The target is an NR LBD domain-containing protein from Caenorhabditis, possibly a single domain of it.

Target sequence: MFAIPAPPVRKQLKPVISKEEYVGMKRKLRSFNNFKRHPRASRPELKVFLMAVELLYSTTDKFRQMPATQNNMDHIRGLIAKSNEFEDILIRVVLRGEKLDDVLKKNYPK

Starting nanobody, numbered sequentially along the chain: QVQLQESGGGLVQPGGSLRLSCAASGRTFSDFSMGWFRQAPGKGREFVASINSNGRLTDYTDSVKGRFTISRDNAKNTMYLQMNNLKPEDTATYYCARRGPLGSLDVLEEYDHWGQGTQVTVSS

Computed backbone of the complex, before any changes:
């Protein structure tokens, strides 16, 4: 047995989101809950978009506990990207009254 | 950790054109919607245009529709504002901004990172 290699220098892995980011996400959760109360937000065809945004918010407390490994960073980035994509659609349909089919045709051309 | 830097402002005659650029640092530019805002002296900052992450959903304030075009090149981490038929009322400091990942219904609160601004002056 040769010398035991020094353990890798572990940066104490910080949570995948900072305390400041966590506070910001909780603040914005209230805005999203108000957004969901809009009459046009209750339409069943919007459910998949609302659920994707909700997934990001519902994991905020968990993100505060998750270490910033590459897998965890990739996971949260994917949720953020999908949430941003769907928020753009939701704002146009719910707040501006655009038709969902028209917004989807623009954002996802065949 | 994102930094935004505008460029392309300047002095131009009425009816002229300018193209503003907004260079973004960081690897996540393509994940976010972006916007242009402007602020004339003595006025509040106002929305000019926005573009979603893939560039397909755009919006404009009424006073610039048909004259300004927002675009982005995600490979270059850059957003653009092509400004045509410029008028004296377009004179302002123009700011680029990134929309935050947890959207807000307040337009100014939606944007969590801002550039330092570039001056556009439209004068004879």
């Amino acid at each position: 047995m040769f010398a035991i290699p020094a353990p890798p220098v572990r940066k104490q892995l910080k949570p995948v989101i900072s305390k400041e980011e966590y506070v910001g996400m909780k603040r914005k959760l209230r805005s999203f809950n108000n957004f969901k109360r809009h009459p046009r937000a209750s339409r069943p065809e919007l459910k998949v978009f609302l659920m994707a945004v909700e997934l990001l918010y519902s994991t905020t407390d968990k993100f505060r506990q998750m270490p910033a490994t590459q897998n965890n960073m990739d996971h949260i980035r994917g949720l953020i990207a999908k949430s941003n994509e769907f928020e753009d659609i939701l704002i146009r349909v719910v707040l501006r009254g655009e038709k969902l089919d028209d917004v989807l045709k623009k954002n996802y051309p065949k | 950790q994102v930094q935004l830097q505008e460029s392309g402002g300047g002095l131009v005659q009425p009816g002229g054109s300018l193209r503003l650029s907004c260079a973004a640092s960081g690897r996540t530019f393509s994940d976010f919607s972006m916007g242009w805002f402007r602020q004339a002296p003595g006025k509040g900052r106002e929305f000019v245009a926005s573009i979603n992450s893939n560039g397909r959903l755009t919006d404009y304030t009424d006073s610039v529709k048909g004259r300004f075009t927002i675009s982005r090149d995600n490979a270059k981490n850059t957003m653009y504002l092509q400004m045509n038929n410029l008028k004296p009322e377009d004179t302002a400091t123009y700011y680029c901004a990134r929309r935050g990942p947890l959207g807000s219904l307040d337009v100014l609160e939606e944007y969590d990172h801002w550039g330092q601004g570039t001056q556009v002056t439209v004068s004879s």

All structures and binding effects described here are computed predictions, and none is a laboratory measurement.

## Step 1: position 31

Q: Does Asp31Pro bind at least as well as the starting nanobody, our first reference?

A: Yes, it is predicted to surpass it and becomes the reference. In the binder's CDR1 loop, Asp31 forms a salt bridge with target Arg77 and packs against Ala81. Proline gives these up but keeps the backbone hydrogen bond to target Asn84. The binder shifts, and its Arg27 pairs with target Glu21. Proline's ring restricts the backbone, which may favor this new arrangement.

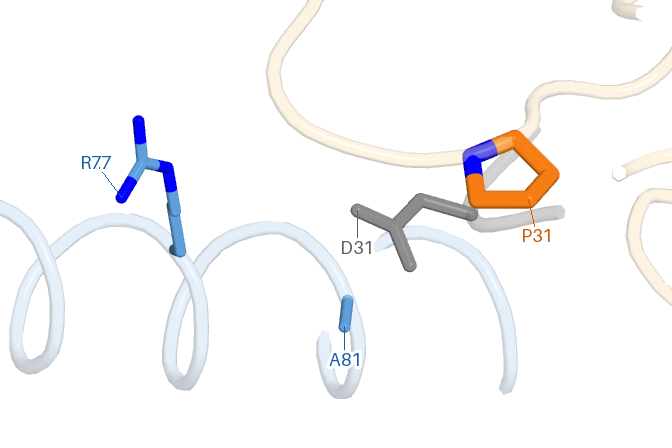
Asp31Pro near target Arg77 and Ala81, with the old side chain gray, the new one orange and target residues blue. In every panel, a dashed line is a polar contact in that particular model; the description keeps to bonds found in a majority of the models.

## Step 2: position 30

Q: Is Ser30Arg predicted to improve on the reference?

A: No, it is a step backward. Ser30 in CDR1 sits against target Ile80 and Ala81, hydrogen bonding to the latter's backbone. Arginine finds no lasting contact, and binder Arg27 loses its salt bridge to target Glu21. The long side chain probably cannot fit where serine does.

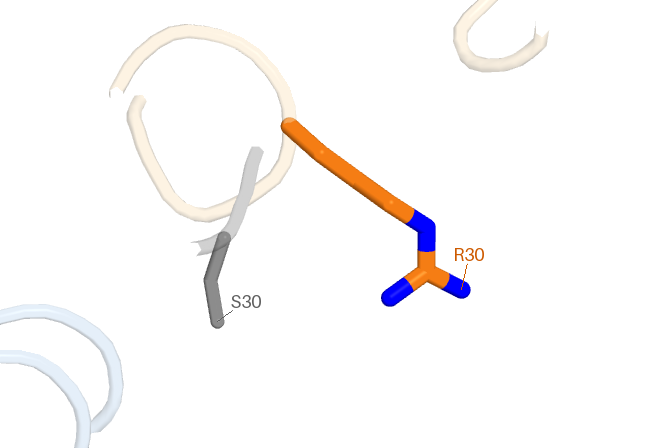
Ser30Arg, with the old binder overlaid on the new pose and no target residue near enough to draw.

## Step 3: positions 32, 101 and 110

Q: Should I worry that Phe32Tyr/Pro101Met/Glu110Arg might wreck binding?

A: No, predicted binding improves, and this becomes the reference. In CDR1, Phe32 only grazes target Asn84, whereas tyrosine packs against it and Ile80. In CDR3, methionine extends proline's contact with target Lys28 to Arg27 and Ser31. Arg110 reaches target Ile91, where glutamate had no steady partner. Broader packing may explain the gain, though this step cannot apportion the credit.

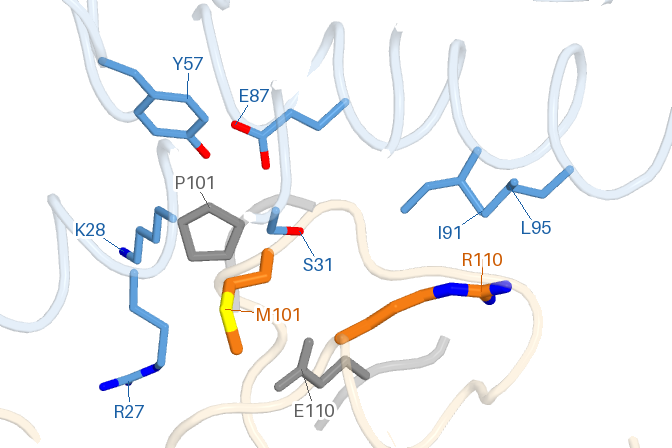
Pro101Met and Glu110Arg with target Arg27, Lys28, Ser31 and Ile91.

## Step 4: positions 28, 103 and 108

Q: If we make Thr28Asn/Gly103Leu/Leu108Glu, do we lose affinity?

A: No, we are predicted to gain it, and these edits join the reference. Asn28 hydrogen bonds to target Arg77, which threonine only brushed. Gly103 offered just a backbone hydrogen bond to target Ser31. Leucine packs against target Phe32, Phe35, Glu87 and Ile91, and its backbone bonds to Tyr57. Neither residue at binder position 108 makes steady contact.

The pose shifts, pairing binder Arg27 with target Asp74. Covering a largely hydrophobic patch with leucine is a plausible source of the gain, but that edit is not isolated.

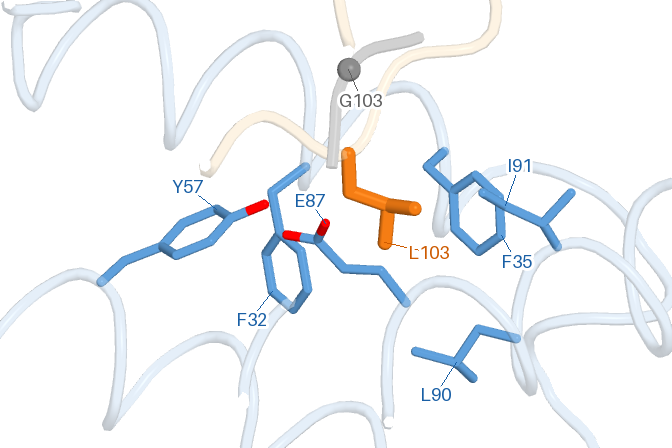
Gly103Leu with target Phe32, Phe35, Tyr57, Glu87 and Ile91, the old binder overlaid on the new pose.

## Step 5: positions 31, 32 and 110

Q: What happens to binding with Pro31Asp/Tyr32Arg/Arg110Glu?

A: It is predicted to drop sharply, so the reference stays. Asp31 gains packing on target Ala81 and a backbone bond to Asn84. However, Arg32 loses tyrosine's packing on target Arg77 and Ile80, Glu110 loses arginine's contact with Ile91, and the binder shifts. A positive charge may be a poor substitute for an aromatic ring beside target Arg77, though the two reversions could also contribute.

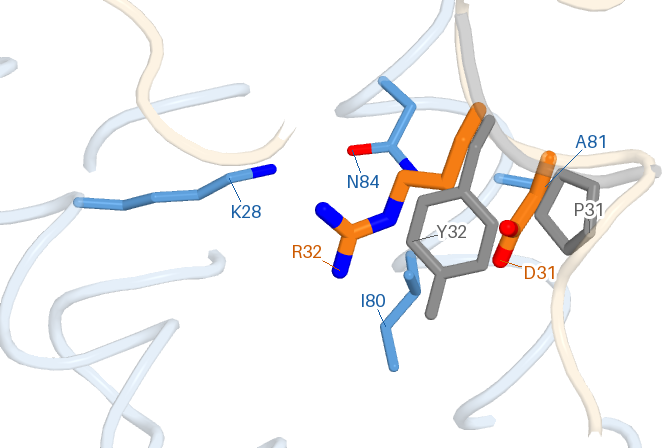
Tyr32Arg and Pro31Asp with target Ile80, Ala81 and Asn84, the old binder overlaid on the new pose.

## Step 6: position 102

Q: Is Leu102Thr at least as good as the reference?

A: Yes, it roughly matches it in predicted binding, though it is not carried forward. Leu102 in CDR3 rests against target Arg27, Lys28 and Ser31. Threonine keeps the Lys28 contact and adds a backbone bond to target Tyr57, as does its neighbor Met101. New hydrogen bonds may offset the lost packing along this polar surface.

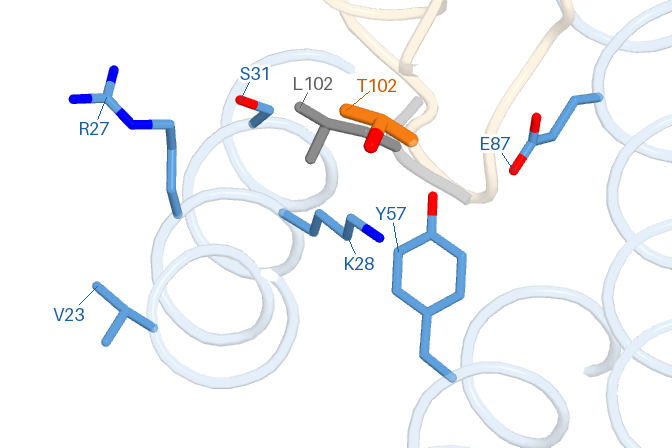
Leu102Thr with target Arg27, Lys28, Ser31 and Tyr57.

## Step 7: position 33

Q: Would Ser33Tyr be an improvement on the reference?

A: No, it is a large predicted setback. Ser33 in CDR1 nestles against target Asn84 and hydrogen bonds to Asp88. Tyrosine keeps the backbone bond to Asn84 and spreads over Glu85 and Asp88, but the hydrogen bond to Asp88 disappears. The binder shifts, separating its Arg27 from target Asp74. The ring seems too bulky for this spot.

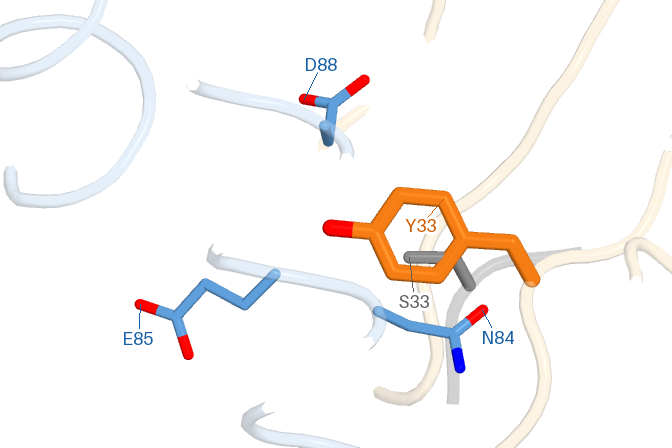
Ser33Tyr with target Asn84, Glu85 and Asp88.

## Step 8: positions 54, 57 and 103

Q: Is there reason to fear that Asn54Tyr/Leu57Val/Leu103Val harms binding?

A: Yes, binding is predicted to worsen greatly. In CDR2, Asn54 hydrogen bonds to the side chain and backbone of target Asn107, while tyrosine merely brushes Glu85. The shorter Val57 no longer reaches target Arg92 or Val103. Binder Val103 keeps leucine's packing partners but loses the backbone bond to target Tyr57. The weakened CDR2 contacts may be much of the cost.

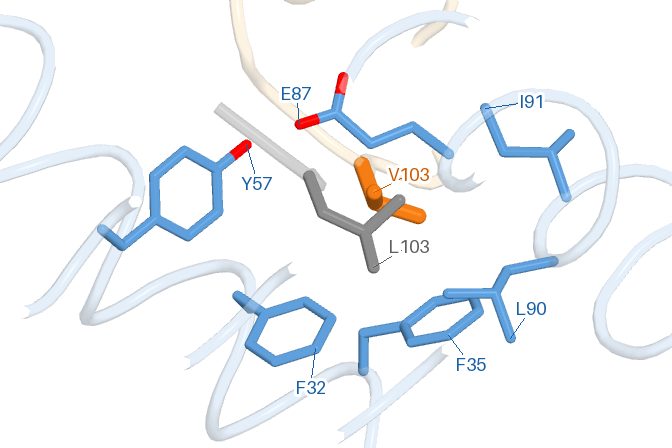
Leu103Val with target Phe32, Phe35, Tyr57, Glu87 and Ile91.

## Step 9: positions 27, 33 and 102

Q: Does Arg27Gly/Ser33Ala/Leu102Gly cost us affinity?

A: Yes, predicted affinity falls. Gly27 loses arginine's salt bridge to target Asp74 and its packing on Arg77. Ala33 has no hydroxyl to offer target Asp88. Gly102 trades leucine's packing for backbone bonds to target Tyr57 and Glu87, which apparently cannot make up for the combined losses.

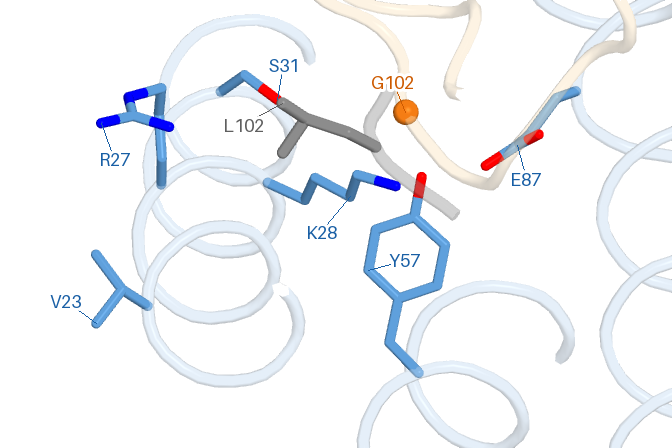
Leu102Gly with target Arg27, Lys28, Ser31, Tyr57 and Glu87.

## Step 10: positions 31, 33 and 103

Q: How does binding respond to Pro31Gly/Ser33Arg/Leu103Gln?

A: It likely goes down a long way. Gly31 gains a backbone bond to target Asn84. Arg33 replaces serine's hydrogen bond to target Asp88 with a salt bridge, but sits close to the positive Arg92. Gln103 leaves leucine's hydrophobic patch, making just a backbone bond to target Ser31. Charge repulsion and lost packing may together outweigh the new bonds.

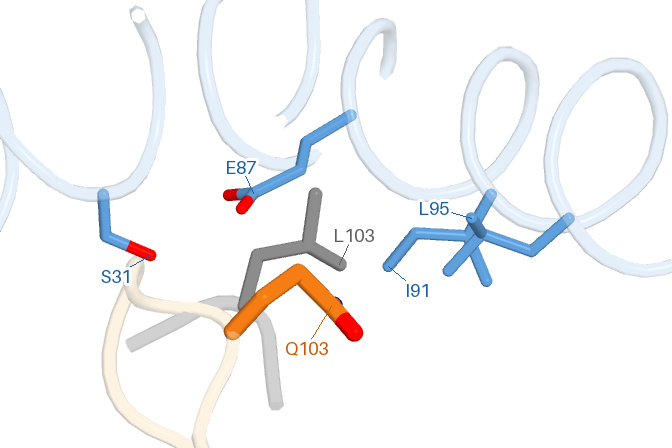
Leu103Gln with target Ser31, Glu87, Ile91 and Leu95, the old binder overlaid on the new pose.

## Step 11: position 101

Q: Does Met101Pro clear the bar set by the reference?

A: No, it is predicted to fall far short. In the current pose, Met101 in CDR3 packs among target Leu56, Tyr57, Thr60, Ile80 and Ser83. Proline makes only a backbone bond to Tyr57, and binder Leu105 loses contact with target Phe35. This lone reversion suggests that methionine's long, flexible, nonpolar side chain is an important anchor.

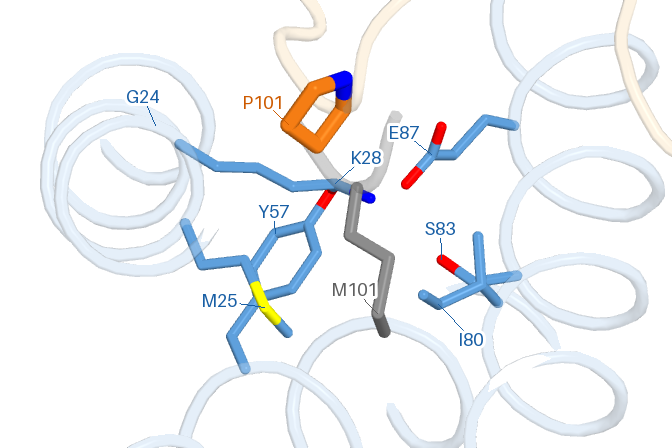
Met101Pro with target Lys28, Tyr57, Ile80 and Ser83.

## Step 12: position 101

Q: Is Met101Val expected to do better than the reference?

A: No, it is expected to do much worse. Valine packs on target Tyr57 and bonds to it through the backbone, but misses methionine's other partners. Binder Ser33 and Gly100 also lose their backbone bonds to target Asn84. Like proline, valine is nonpolar but short, so this site appears to require reach as well.

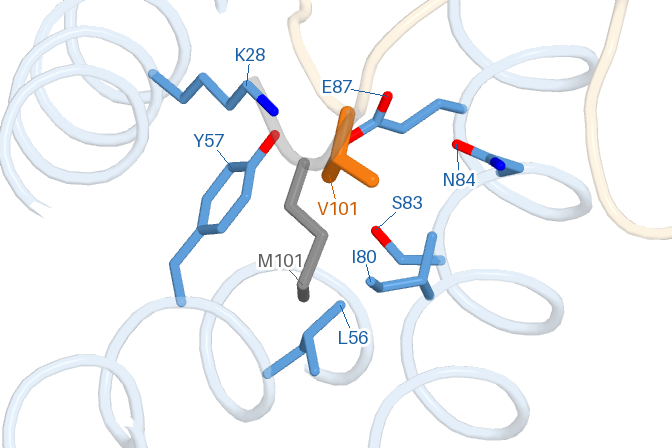
Met101Val with target Leu56, Tyr57, Ile80 and Ser83.

## Step 13: positions 27, 56 and 103

Q: Should I be concerned about Arg27Ile/Arg56Ile/Leu103Gly?

A: Yes, predicted binding is far worse. The variant cannot be placed reliably on the target, so its contacts are unknown. The edits remove side chains from all three loops: Arg27 that pairs with target Asp74, Arg56 that lies along Lys106, Asn107 and Pro109, and Leu103 that covers the hydrophobic patch. Losing them together may leave too little to hold the pose.

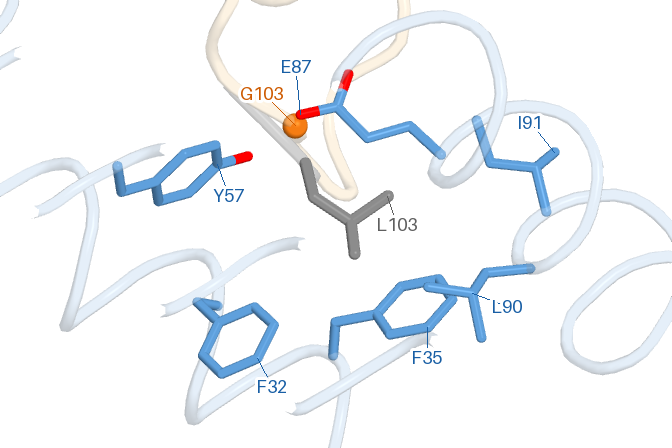
Leu103Gly with target Phe32, Phe35 and Ile91, the variant overlaid on the earlier design's pose.

## Step 14: position 56

Q: If we make Arg56Thr alone, does affinity suffer?

A: Yes, the predicted loss is large. Arg56 in CDR2 packs against target Lys106, Asn107 and Pro109 without forming a salt bridge, so its length may be what counts. Threonine makes no stable contact. Over in CDR1, Arg27 also lets go of target Asp74, an effect the local contacts do not explain.

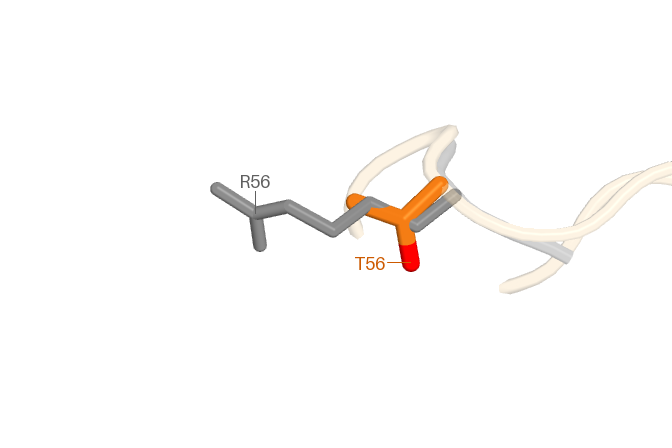
Arg56Thr, with the old binder overlaid on the new pose and no target residue close enough to show.

## Step 15: positions 54, 103 and 104

Q: What does Asn54Arg/Leu103Glu/Ser104Gly do to binding?

A: It likely lowers it. Arg54 keeps the bond to target Asn107's backbone and packs on Glu85 and Tyr108, but loses the side-chain bond. Glu103 leaves the hydrophobic patch for target Ser31 and Asn34, while Gly104 gives up only a faint touch on Ser31. The pose shifts, and binder Ser33 loses its hydrogen bonds. A charged residue probably suits leucine's site poorly, although the other edits may share the blame.

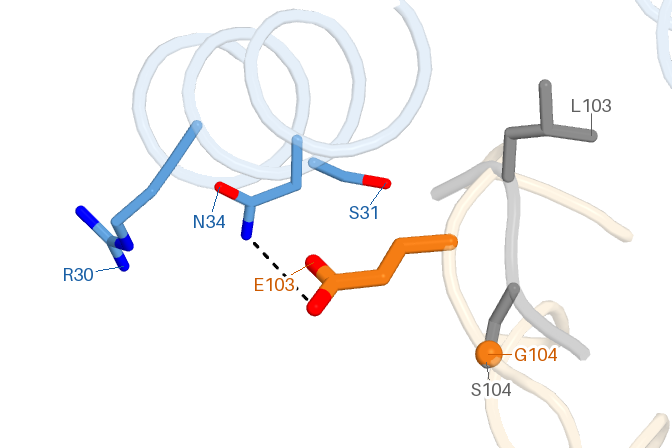
Leu103Glu and Ser104Gly with target Arg30, Ser31 and Asn34, the old binder overlaid on the new pose.

## Step 16: positions 52, 101 and 110

Q: Can Asn52Ser/Met101Pro/Arg110Phe keep up with the reference?

A: No, its predicted binding is far behind. Ser52 in CDR2 loses asparagine's hydrogen bond to target Asn107. Pro101 touches target Met25 and bonds to Tyr57 but again lacks methionine's packing. Phe110 rests on target Ile91, as arginine does. Met101Pro is very costly alone, so this result says little about the other edits.

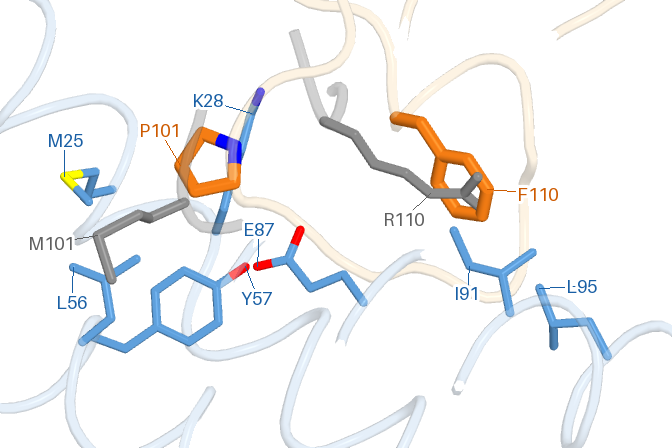
Met101Pro and Arg110Phe with target Met25, Leu56, Tyr57 and Ile91.

## Step 17: positions 56, 102 and 110

Q: Is Arg56Gly/Leu102Phe/Arg110Asn a predicted improvement?

A: No, it is a major step backward. Gly56 only skims target Lys106 and Asn107. Phe102 keeps leucine's contacts with target Lys28 and Ser31 but not Arg27, and Asn110 no longer reaches Ile91. The binder shifts as well. The result fits the cost of shortening Arg56 in step 14, without isolating it.

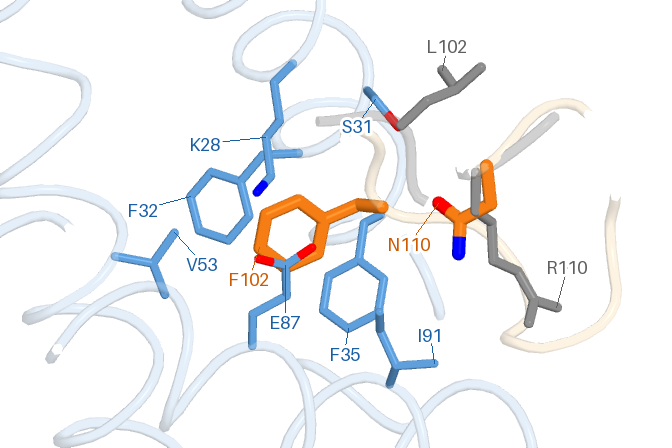
Leu102Phe and Arg110Asn with target Lys28, Ser31 and Ile91, the old binder overlaid on the new pose.

## Step 18: positions 28, 57 and 104

Q: Might Asn28Gln/Leu57Met/Ser104Gly damage binding?

A: Yes, it is predicted to weaken considerably. Gln28 packs on target Arg77 but loses asparagine's hydrogen bond. Met57 keeps most of leucine's partners, exchanging target Val103 for Asp88, and position 104 still only brushes target Ser31. Binder Met101 also slips away from target Thr60 and Ser83. These modest changes do not clearly explain so large a drop.

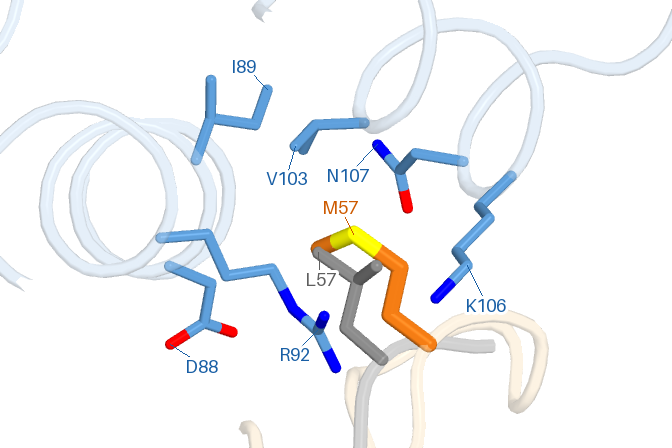
Leu57Met with target Asp88, Arg92, Val103, Lys106 and Asn107.

## Step 19: position 33

Q: Do we give up affinity with Ser33Asp?

A: Yes, computed affinity falls steeply. Aspartate keeps serine's contacts with target Asn84 but cannot donate the hydrogen bond to Asp88, and the two negative charges probably repel. The pose shifts, and binder Arg27 loses target Asp74. Alongside the tyrosine, alanine and arginine variants, this suggests that the site favors a small, neutral hydrogen-bond donor.

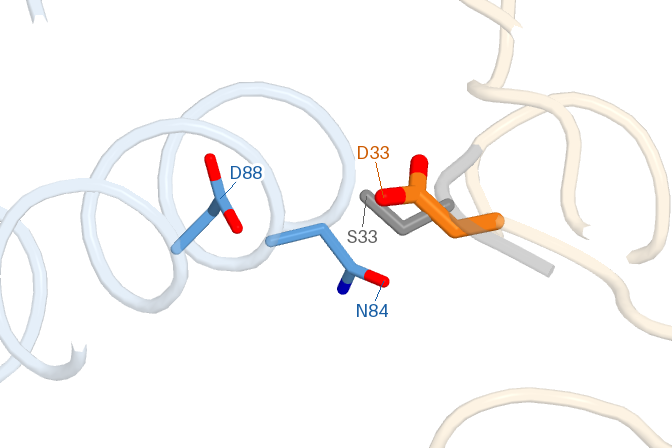
Ser33Asp with target Asn84 and Asp88.

## The resulting design

Q: Which design comes out best overall?

A: The reference from step 4, carrying Thr28Asn/Asp31Pro/Phe32Tyr/Pro101Met/Gly103Leu/Leu108Glu/Glu110Arg. It is predicted to bind far better than the starting nanobody, and its interface is modelled with confidence.

Final sequence: QVQLQESGGGLVQPGGSLRLSCAASGRNFSPYSMGWFRQAPGKGREFVASINSNGRLTDYTDSVKGRFTISRDNAKNTMYLQMNNLKPEDTATYYCARRGMLLSLDVEERYDHWGQGTQVTVSS

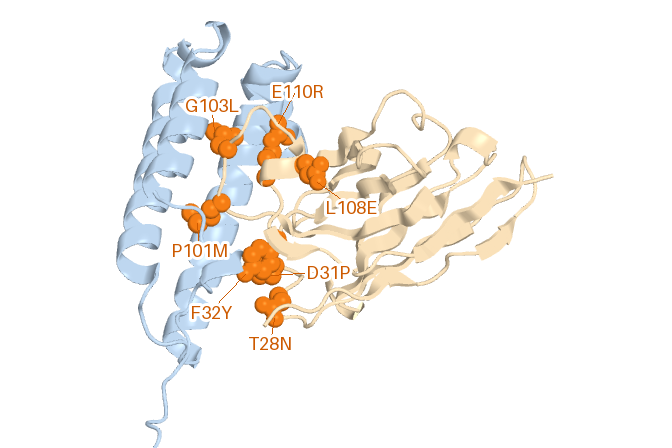
The whole final complex, with the target pale blue, the binder pale orange and side chains that differ from the start as orange spheres.

## What the target wants

Q: What do the predictions favor in a binder?

A: In CDR3, they favor nonpolar side chains with enough reach. Met101, packed among target Leu56, Tyr57, Thr60, Ile80 and Ser83, has the most direct support. Leu103 against target Phe32, Phe35 and Ile91 also looks important, though it is only ever changed alongside other edits. Position 102 accepts leucine or threonine.

In CDR1, they favor proline over the starting aspartate at 31, and a small hydroxyl at 33 for target Asp88. Arg27 pairs with target Asp74, while Asn28 and the aromatic Tyr32 meet target Arg77. In CDR2, they favor the long Arg56 along target Lys106, Asn107 and Pro109, with Leu57 packed nearby and Asn52 and Asn54 hydrogen bonding to Asn107. Binder Asp59 and Arg99 add salt bridges, to target Arg96 and to Glu87 and Asp88 respectively, but neither is tested.

The predictions argue against short side chains at binder positions 56 and 101, bulk or charge at 33, arginine at 30 and, less certainly, polar residues at 103.